# Editing a minibinder against a Taylorbacteria response regulator

The target was a two-component system response regulator from Candidatus Taylorbacteria, or possibly one domain of it.

Target sequence: MRYNTNTMNDKALAGIKMVWVEDDKFLANMVGKRMTETGAELVQVVDGAKAFDVVKATQPQVVVLDLLMPNVDGFEILRKIKSNEDTKHIPVIVLSNLGQKSEVDRAKELGAEKFIIKATVGLDQIVPEIVHALKKN

The starting design was an 81-residue minibinder: MKLTKEEKKEVKKIIKKGLKALKKLKKNPKLASEISVGLQAYIGEETGEPPGYFNLDDLSEEDRKEFKKRAKDFKEFIEKQ

Co-folded model of the target and the binder:
């Protein structure tokens, strides 16, 4: 319970610029509302085909990347971020509906900072991982 | 949003079925995305405490309708499996 007692102030991500890639507009809207409470400067990408270009242009301190997108392979976005000199230093937290070992192993191999199962984990558990990634880097 | 013991059991069963369905949908990312959001909405509708992506008090009337629709569609999908 370390995050809940020490880092759950209303400004846990104050001044942090981040890109959140999520194709479901309804979920993206809800994430935006909840992330405003953290103080984050959030750039949301609902069109996954544009995700890498937005990350490169934005130069965020962290990327949250949903692997489940129609028409775009989320692993390819991760690979692009981690293979480009201008963006490879940016920690990427990967969200997936499933934590199959092959997906976890592949995300790790491509350089993901963390792998989280989206369907049962909320922002209360994701925000601490973002904070941790920022402190580690 | 008070559930009986039997209703809590049924909700847990539907959630487990949803997670199992998501494991089988990795090659259908559009449907997997819809089921994932629907699962979150279903949990929120049945328990009053959705996973942390949603704050039910902040939903507009339009968002509330969509939330309920996603929960209903998810339940119907799982019940036909």
């Amino acid at each position: 319970m370390r995050y809940n007692t020490n880092t759950m102030n209303d400004k846990a991500l104050a001044g942090i610029k981040m890109v959140w890639v999520e194709d479901d507009k309804f979920l993206a809207n809800m994430v935006g509302k909840r992330m405003t409470e953290t103080g984050a400067e959030l750039v949301q990408v609902v069109d996954g085909a544009k995700a890498f270009d937005v990350v490169k242009a934005t130069q965020p301190q962290v990327v949250v990347l949903d692997l489940l997108m129609p028409n775009v392979d989320g692993f390819e976005i991760l690979r692009k971020i981690k293979s480009n000199e201008d963006t490879k230093h940016i920690p990427v937290i990967v969200l997936s509906n499933l934590g199959q070992k092959s997906e976890v192993d592949r995300a790790k191999e491509l350089g993901a900072e963390k792998f989280i199962i989206k369907a049962t984990v909320g922002l209360d558990q994701i925000v601490p991982e973002i904070v941790h990634a920022l402190k580690k880097n | 949003m008070k559930l009986t013991k039997e209703e809590k059991k049924e909700v847990k069963k539907i959630i487990k079925k949803g997670l199992k369905a998501l494991k089988k949908l990795k090659k259908n990312p559009k449907l997997a995305s819809e089921i994932s959001v629907g699962l979150q909405a279903y949990i929120g509708e049945e328990t009053g405490e959705p996973p942390g992506y949603f704050n039910l008090d902040d939903l507009s009337e339009e968002d509330r309708k969509e939330f309920k629709k996603r929960a209903k569609d998810f339940k119907e999908f799982i019940e036909k499996q």

The site spanned a largely hydrophobic helix face on the target (Phe26, Leu27, Met30) and neighboring loops bearing Leu68, Asn97 and Leu98, with charged residues such as Asp24 and Lys33 alongside.

All structures and outcomes here were computed rather than measured, with each edit's effect inferred from the predicted interface. Each candidate was built on, and compared with, the best design so far, called the template. Edited positions always belong to the binder.

## Gln40Met + Tyr53Trp + Asn55Asp

Looking at Gln40Met + Tyr53Trp + Asn55Asp, the predicted binding verdict was strongly favorable. In the second helix, Gln40 had only grazed the target's Leu27, Lys118 and Ala119, whereas methionine packed against them. Loop residue Trp53 kept most of tyrosine's contacts, including the target's Leu95, Leu123 and Ile126, and added a hydrogen bond to its Val121 backbone. Position 55 stayed marginal. Fuller nonpolar packing plausibly helped, though no edit could be credited alone. This candidate became the template.

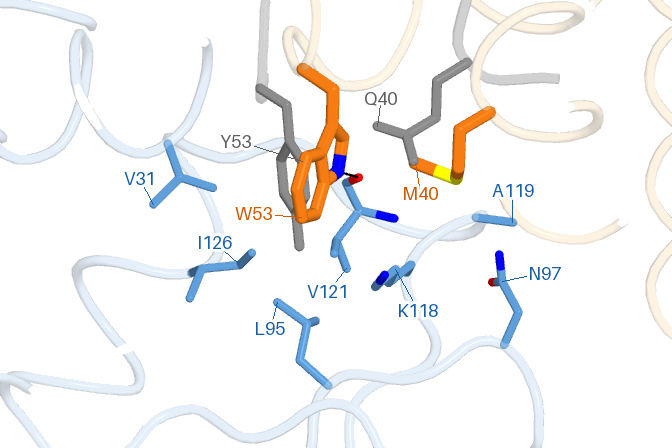
Tyr53Trp and Gln40Met near the target's Leu95, Lys118, Ala119 and Val121, with old side chains gray, new ones orange and target residues blue. Here and below, any dashes link polar atoms that lie close in one sampled model; a bond that most other predictions lack is treated as absent in the text.

## Leu59Ala + Asp63Asn + Glu66Leu

For the Leu59Ala + Asp63Asn + Glu66Leu variant, predicted affinity fell sharply. Loop residue Leu59 had rested on the target's Met30, and Asp63 and Glu66, in the third helix, on its Phe26. The variant could not be placed reliably, so disruption of this patch was only a possible explanation. The template stayed.

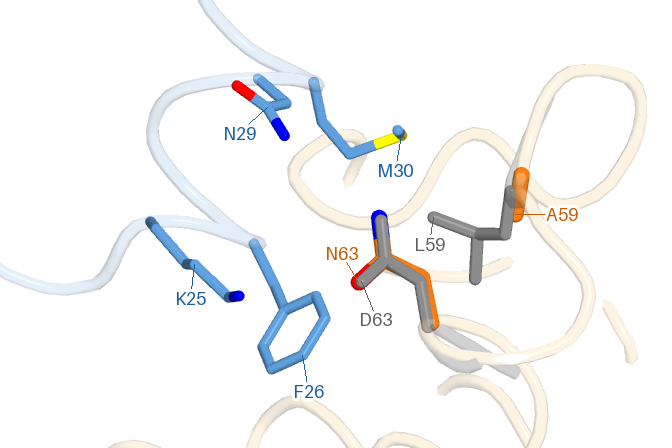
Asp63Asn and Leu59Ala laid onto the earlier design's pose, near the target's Lys25, Phe26 and Met30.

## Lys23Pro

The Lys23Pro variant was predicted to be a stronger binder than the template. Near the end of the first helix, lysine had lain against the target's Gln100, while proline met Leu98 instead. A compact nonpolar ring may have suited that leucine. The edit was carried forward.

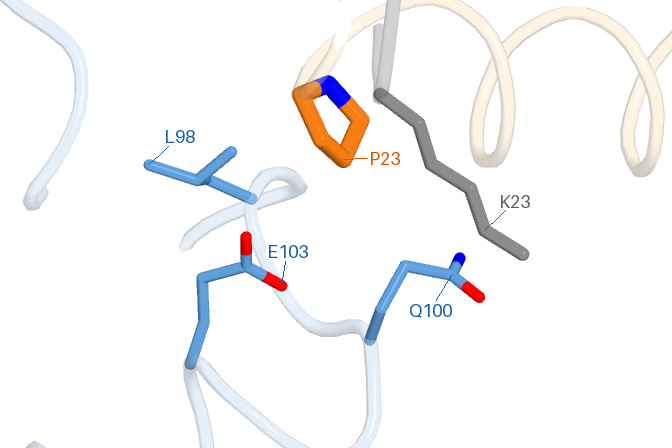
Lys23Pro beside the target's Leu98, Gln100 and Glu103.

## Leu22Ile + Pro23Ser + Pro50Gly

With Leu22Ile + Pro23Ser + Pro50Gly, the computed verdict was favorable. Position 22 kept its contact with the target's Asn97 and exchanged Leu68 for Leu98. Ser23 gave up proline's packing on Leu98 but hydrogen-bonded to the target's Glu103, a natural partner for a hydroxyl. Loop position 50 had no lasting contact either way. The neighboring edits may have complemented each other, and all three entered the template.

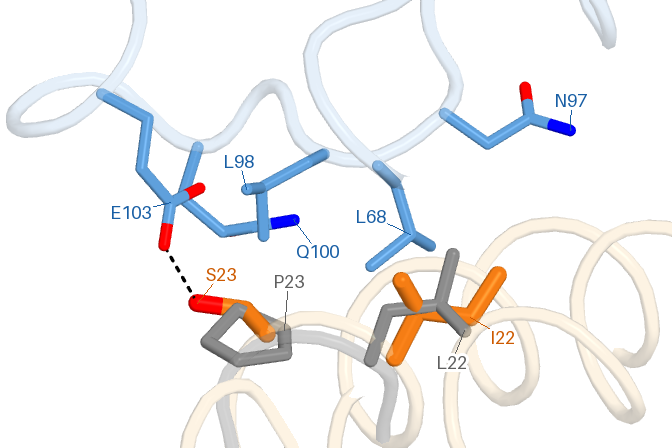
Leu22Ile and Pro23Ser near the target's Leu68, Asn97, Leu98 and Glu103.

## Gly50Met + Asp55Trp + Asp57Tyr

For Gly50Met + Asp55Trp + Asp57Tyr, predicted affinity stayed about level. None of the bulky new loop residues engaged the target steadily. Asp55 had formed a salt bridge with the target's Lys33, and its loss suggested that this pairing was dispensable. The edits were not kept.

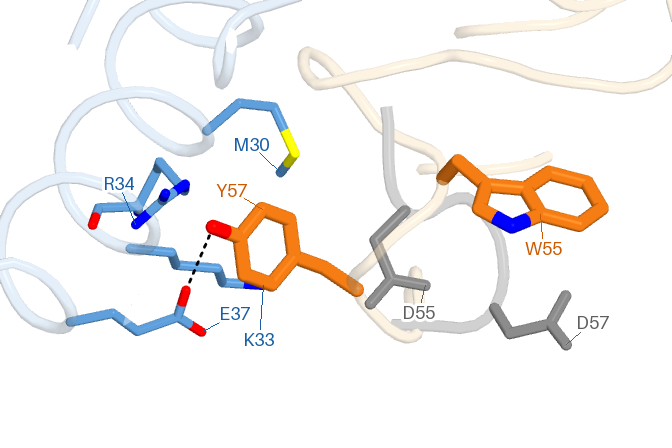
Asp57Tyr and Asp55Trp near the target's Lys33, Arg34 and Glu37, with the old binder laid onto the new pose.

## Ile22Gln + Leu39Met + Asp57Asn

The Ile22Gln + Leu39Met + Asp57Asn variant was modelled as a much weaker binder. Gln22 still touched the target's Asn97 but lost Leu98. Met39, in the second helix, kept the target's Ala119 and added Asn97, while position 57 remained out of contact. A polar amide replacing isoleucine beside a leucine was a plausible cause, though it was not tested alone. The template stood.

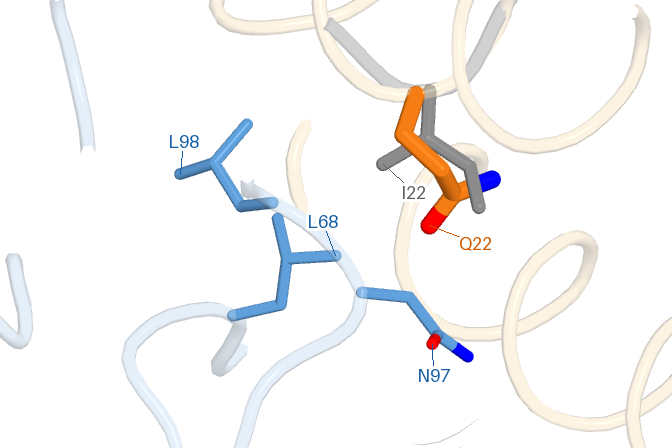
Ile22Gln facing the target's Leu68, Asn97 and Leu98.

## Gly52Met

Looking at Gly52Met, the predicted binding verdict was neutral. The loop glycine had brushed the target's Gly122 and Leu123, and methionine reached Tyr3, near the target's N-terminus. That contact apparently added little, and the template kept glycine.

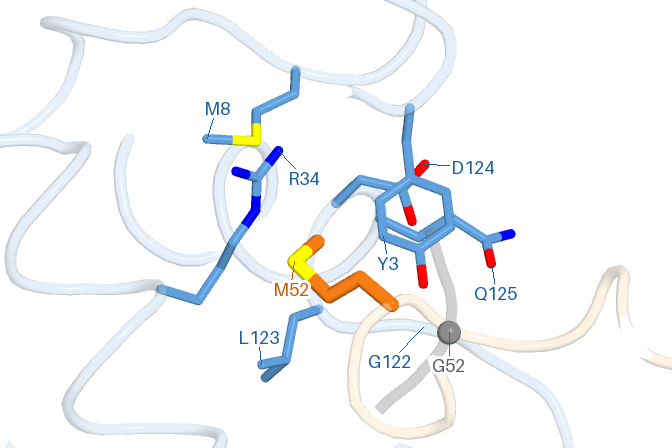
Gly52Met near the target's Tyr3, Gly122 and Leu123.

## Pro29Val + Met40Pro + Phe54Pro

For Pro29Val + Met40Pro + Phe54Pro, computed affinity dropped steeply. Val29 turned a glancing contact with the target's Met69 into packing. However, Pro40 lost methionine's hold on the target's Leu27, Lys118 and Ala119, and loop residue Pro54 kept Phe26 and Met30 but also lost Leu27. Uncovering that leucine probably hurt, and proline may have distorted the second helix. The candidate was dropped.

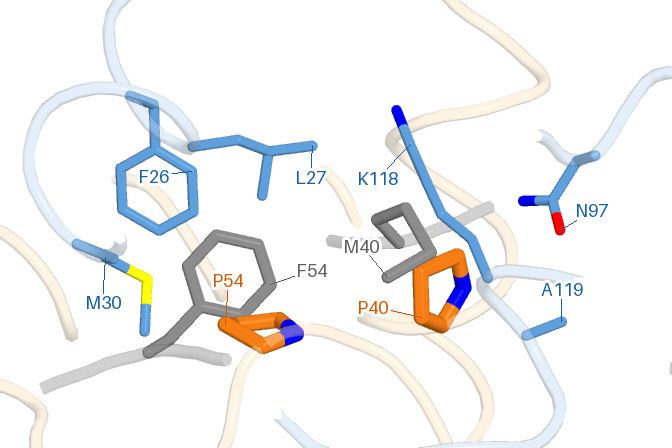
Phe54Pro and Met40Pro around the target's Phe26, Leu27, Lys118 and Ala119.

## Glu79Lys

The Glu79Lys variant was essentially no different from the template in predicted binding. Neither side chain, late in the third helix, held any contact with the target, which likely explained why reversing the charge mattered so little. It was not adopted.

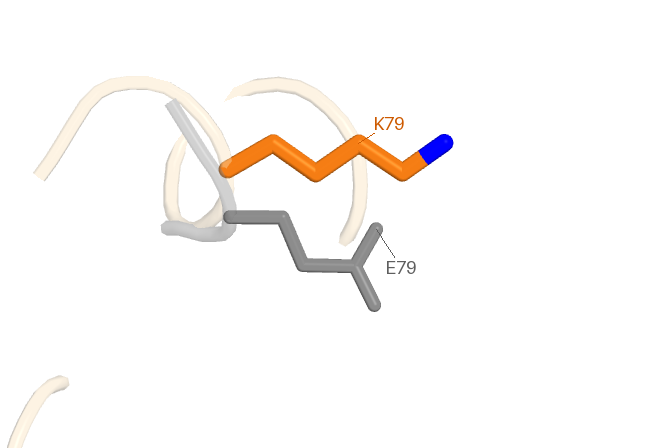
Glu79Lys, with no target residue close enough to be drawn.

## Ile22Leu + Trp53Phe + Leu56Phe

With Ile22Leu + Trp53Phe + Leu56Phe, the modelled verdict was unfavorable. Leu22 swapped the target's Leu98 for Leu68, and loop position 56 stayed out of contact. Phe53 still packed on the target's Leu95, Leu123 and Ile126 and reached Trp20, but lost Leu27, Lys118 and Gly122. Lacking tryptophan's ring NH, it also lost the hydrogen bond to the target's Val121 backbone. Either the change at 22 or that at 53 could have been costly. The template was retained.

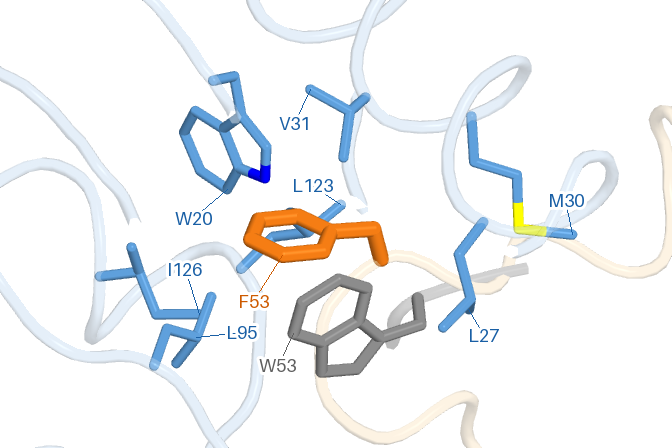
Trp53Phe among the target's Trp20, Leu27, Leu95, Leu123 and Ile126.

## Leu19Phe + Gly48Met + Asp58Glu

For Leu19Phe + Gly48Met + Asp58Glu, predicted affinity fell. In the first helix, Phe19 kept the target's Asn97 and Ile117 and added Ala119, which the binder's Ile43 no longer touched. In the loop, Met48 found no partner, and Glu58 lost aspartate's salt bridge to the target's Lys33. With gains and losses mixed, the contacts gave no clear cause. None of the edits was kept.

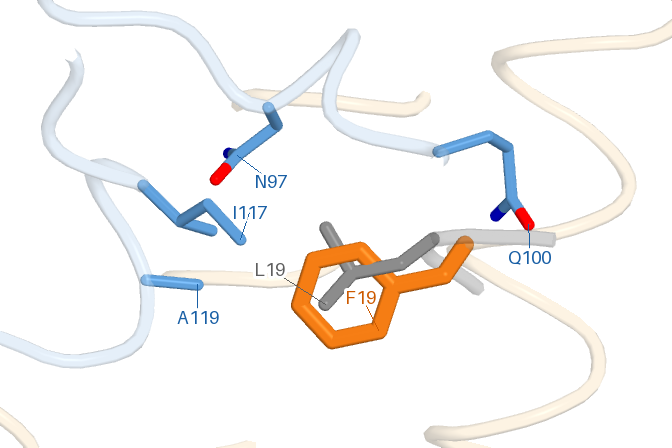
Leu19Phe beside the target's Asn97, Ile117 and Ala119.

## Ile22Phe + Pro51Lys + Asp55Trp

The Ile22Phe + Pro51Lys + Asp55Trp variant was expected to bind more weakly than the template. Phe22 kept the target's Asn97 and Leu98 and added Leu68, while the binder's Ala32 lost that same leucine, hinting at crowding. Loop residue Lys51, like proline, made no steady contact. Trp55 traded the salt bridge with the target's Lys33 for packing on Leu123, though this edit had already appeared in a neutral candidate. The template was unchanged.

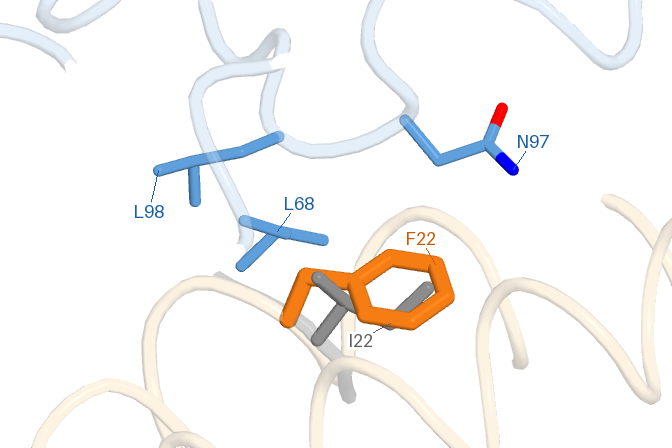
Ile22Phe against the target's Leu68, Asn97 and Leu98.

## Trp53His + Phe54Gly + Asp63Tyr

Looking at Trp53His + Phe54Gly + Asp63Tyr, the predicted verdict was strongly unfavorable. Smaller, more polar His53 lost all of tryptophan's steady contacts, and Gly54 had no side chain to cover the target's Phe26, Leu27 and Met30. Tyr63 kept the target's Phe26 and reached Asn29 but forfeited a salt bridge to Lys25. Losing both aromatic anchors was the likeliest explanation. The candidate was set aside.

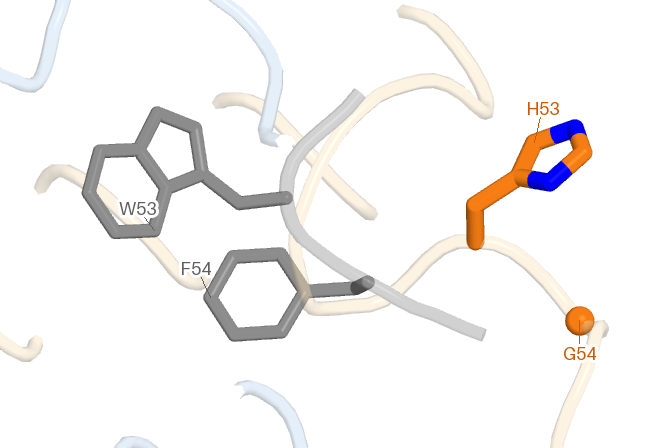
Trp53His and Phe54Gly, with the old binder laid onto the new pose and no target residue near enough to draw.

## Ser36Leu + Leu39Asn + Leu56Glu

For Ser36Leu + Leu39Asn + Leu56Glu, modelled affinity fell a long way. In the second helix, Ser36 had hydrogen-bonded to the target's Asn97 and Leu39 had packed on its Ala119, while Leu56 had no partner. No trustworthy pose emerged. The helix edits may have mismatched both sites, replacing a hydroxyl with a bulky hydrocarbon and a hydrocarbon with an amide. The template remained.

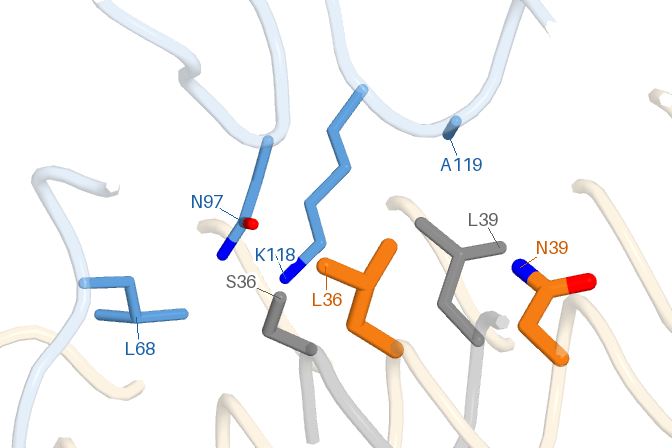
Ser36Leu and Leu39Asn near the target's Asn97, Lys118 and Ala119.

## Lys8Leu + Ala21Leu + Pro51Phe

The Lys8Leu + Ala21Leu + Pro51Phe variant was predicted to be a stronger binder. Positions 8 and 21, in the first helix, stayed clear of the target, but Phe51 packed on the target's Val121, which proline had not reached. The binder's Glu66 also gained a salt bridge to the target's Lys25, although Trp53 and Phe54 lost the target's Val31 and Met30, respectively. The new hydrophobic contact may have helped, as may indirect effects of the leucines. This became the template.

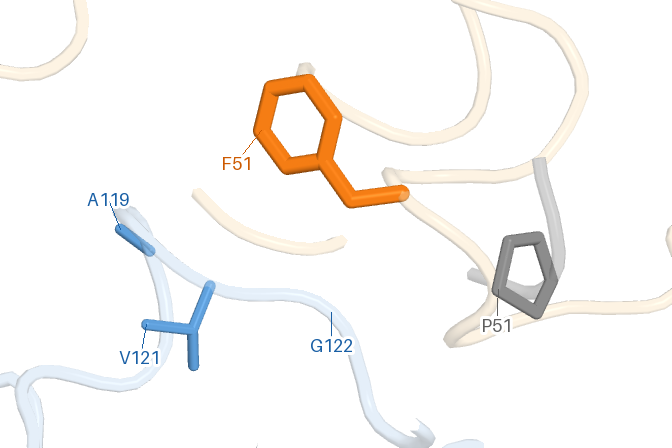
Pro51Phe near the target's Ala119, Val121 and Gly122, with the old binder laid onto the new pose.

## Ile15Met + Ile22Tyr + Lys30Glu

With Ile15Met + Ile22Tyr + Lys30Glu, the computed binding verdict was markedly unfavorable. Position 15, in the first helix, only skimmed the target's Ala119 either way, and Glu30, in the second, loosened lysine's contact with the target's Pro70. Tyr22 added the target's Leu68 to Asn97 and Leu98, but the binder's Leu19 lost the target's Ile117, and Ser23 lost its bond to Glu103. The large ring may have displaced its neighbors. These edits were discarded.

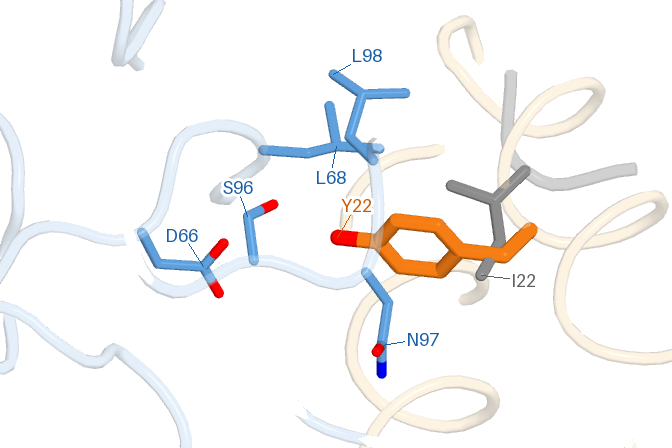
Ile22Tyr near the target's Leu68, Asn97 and Leu98.

## What this target wants from a binder

The best design combined Lys8Leu + Ala21Leu + Leu22Ile + Lys23Ser + Gln40Met + Pro50Gly + Pro51Phe + Tyr53Trp + Asn55Asp. It was predicted to bind far better than the start, with a confidently modelled interface.

Final sequence: MKLTKEELKEVKKIIKKGLKLISKLKKNPKLASEISVGLMAYIGEETGEGFGWFDLDDLSEEDRKEFKKRAKDFKEFIEKQ

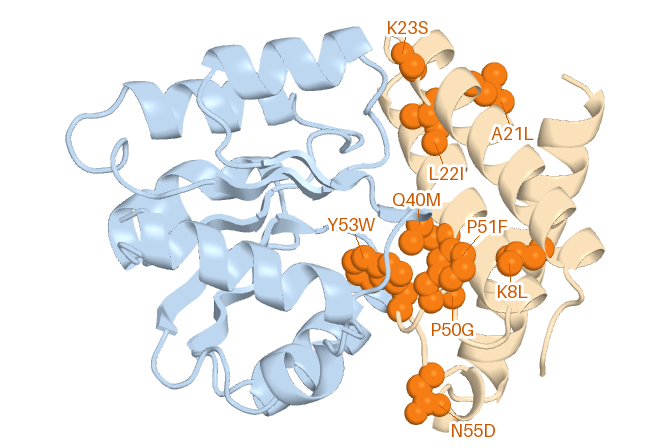
The whole final complex, with the target pale blue, the binder pale orange and side chains that differ from the start as orange spheres.

Most edits came in groups, so preferences at single positions remained inferences. The predictions favored an aromatic loop on the binder. Trp53 packed against the target's Leu27, Leu95, Leu123 and Ile126 and hydrogen-bonded to its Lys118 and Val121 backbone. Beside it, Phe54 covered the target's Phe26 and Leu27, and Phe51 its Val121.

In the binder's helices, the predictions favored aliphatic side chains: Met40 and Leu39 at the target's Ala119, Leu19 at its Ile117, and Ile22 at its Asn97 and Leu98. Small hydroxyls suited positions 23 and 36, facing the target's Glu103 and Asn97. The binder's Leu59, Asp63, Glu66, Phe67 and Arg70 surrounded the target's Phe26, with the acidic residues pairing with its Lys25 and the arginine with its Asp24.

The predictions argued against shrinking the aromatic anchors, placing proline at 40, putting polar or aromatic residues at 22, or stripping the packing and acidic charges around the target's Phe26. Adding bulk at 52 or 57, or reversing the charge at 79, brought no predicted benefit.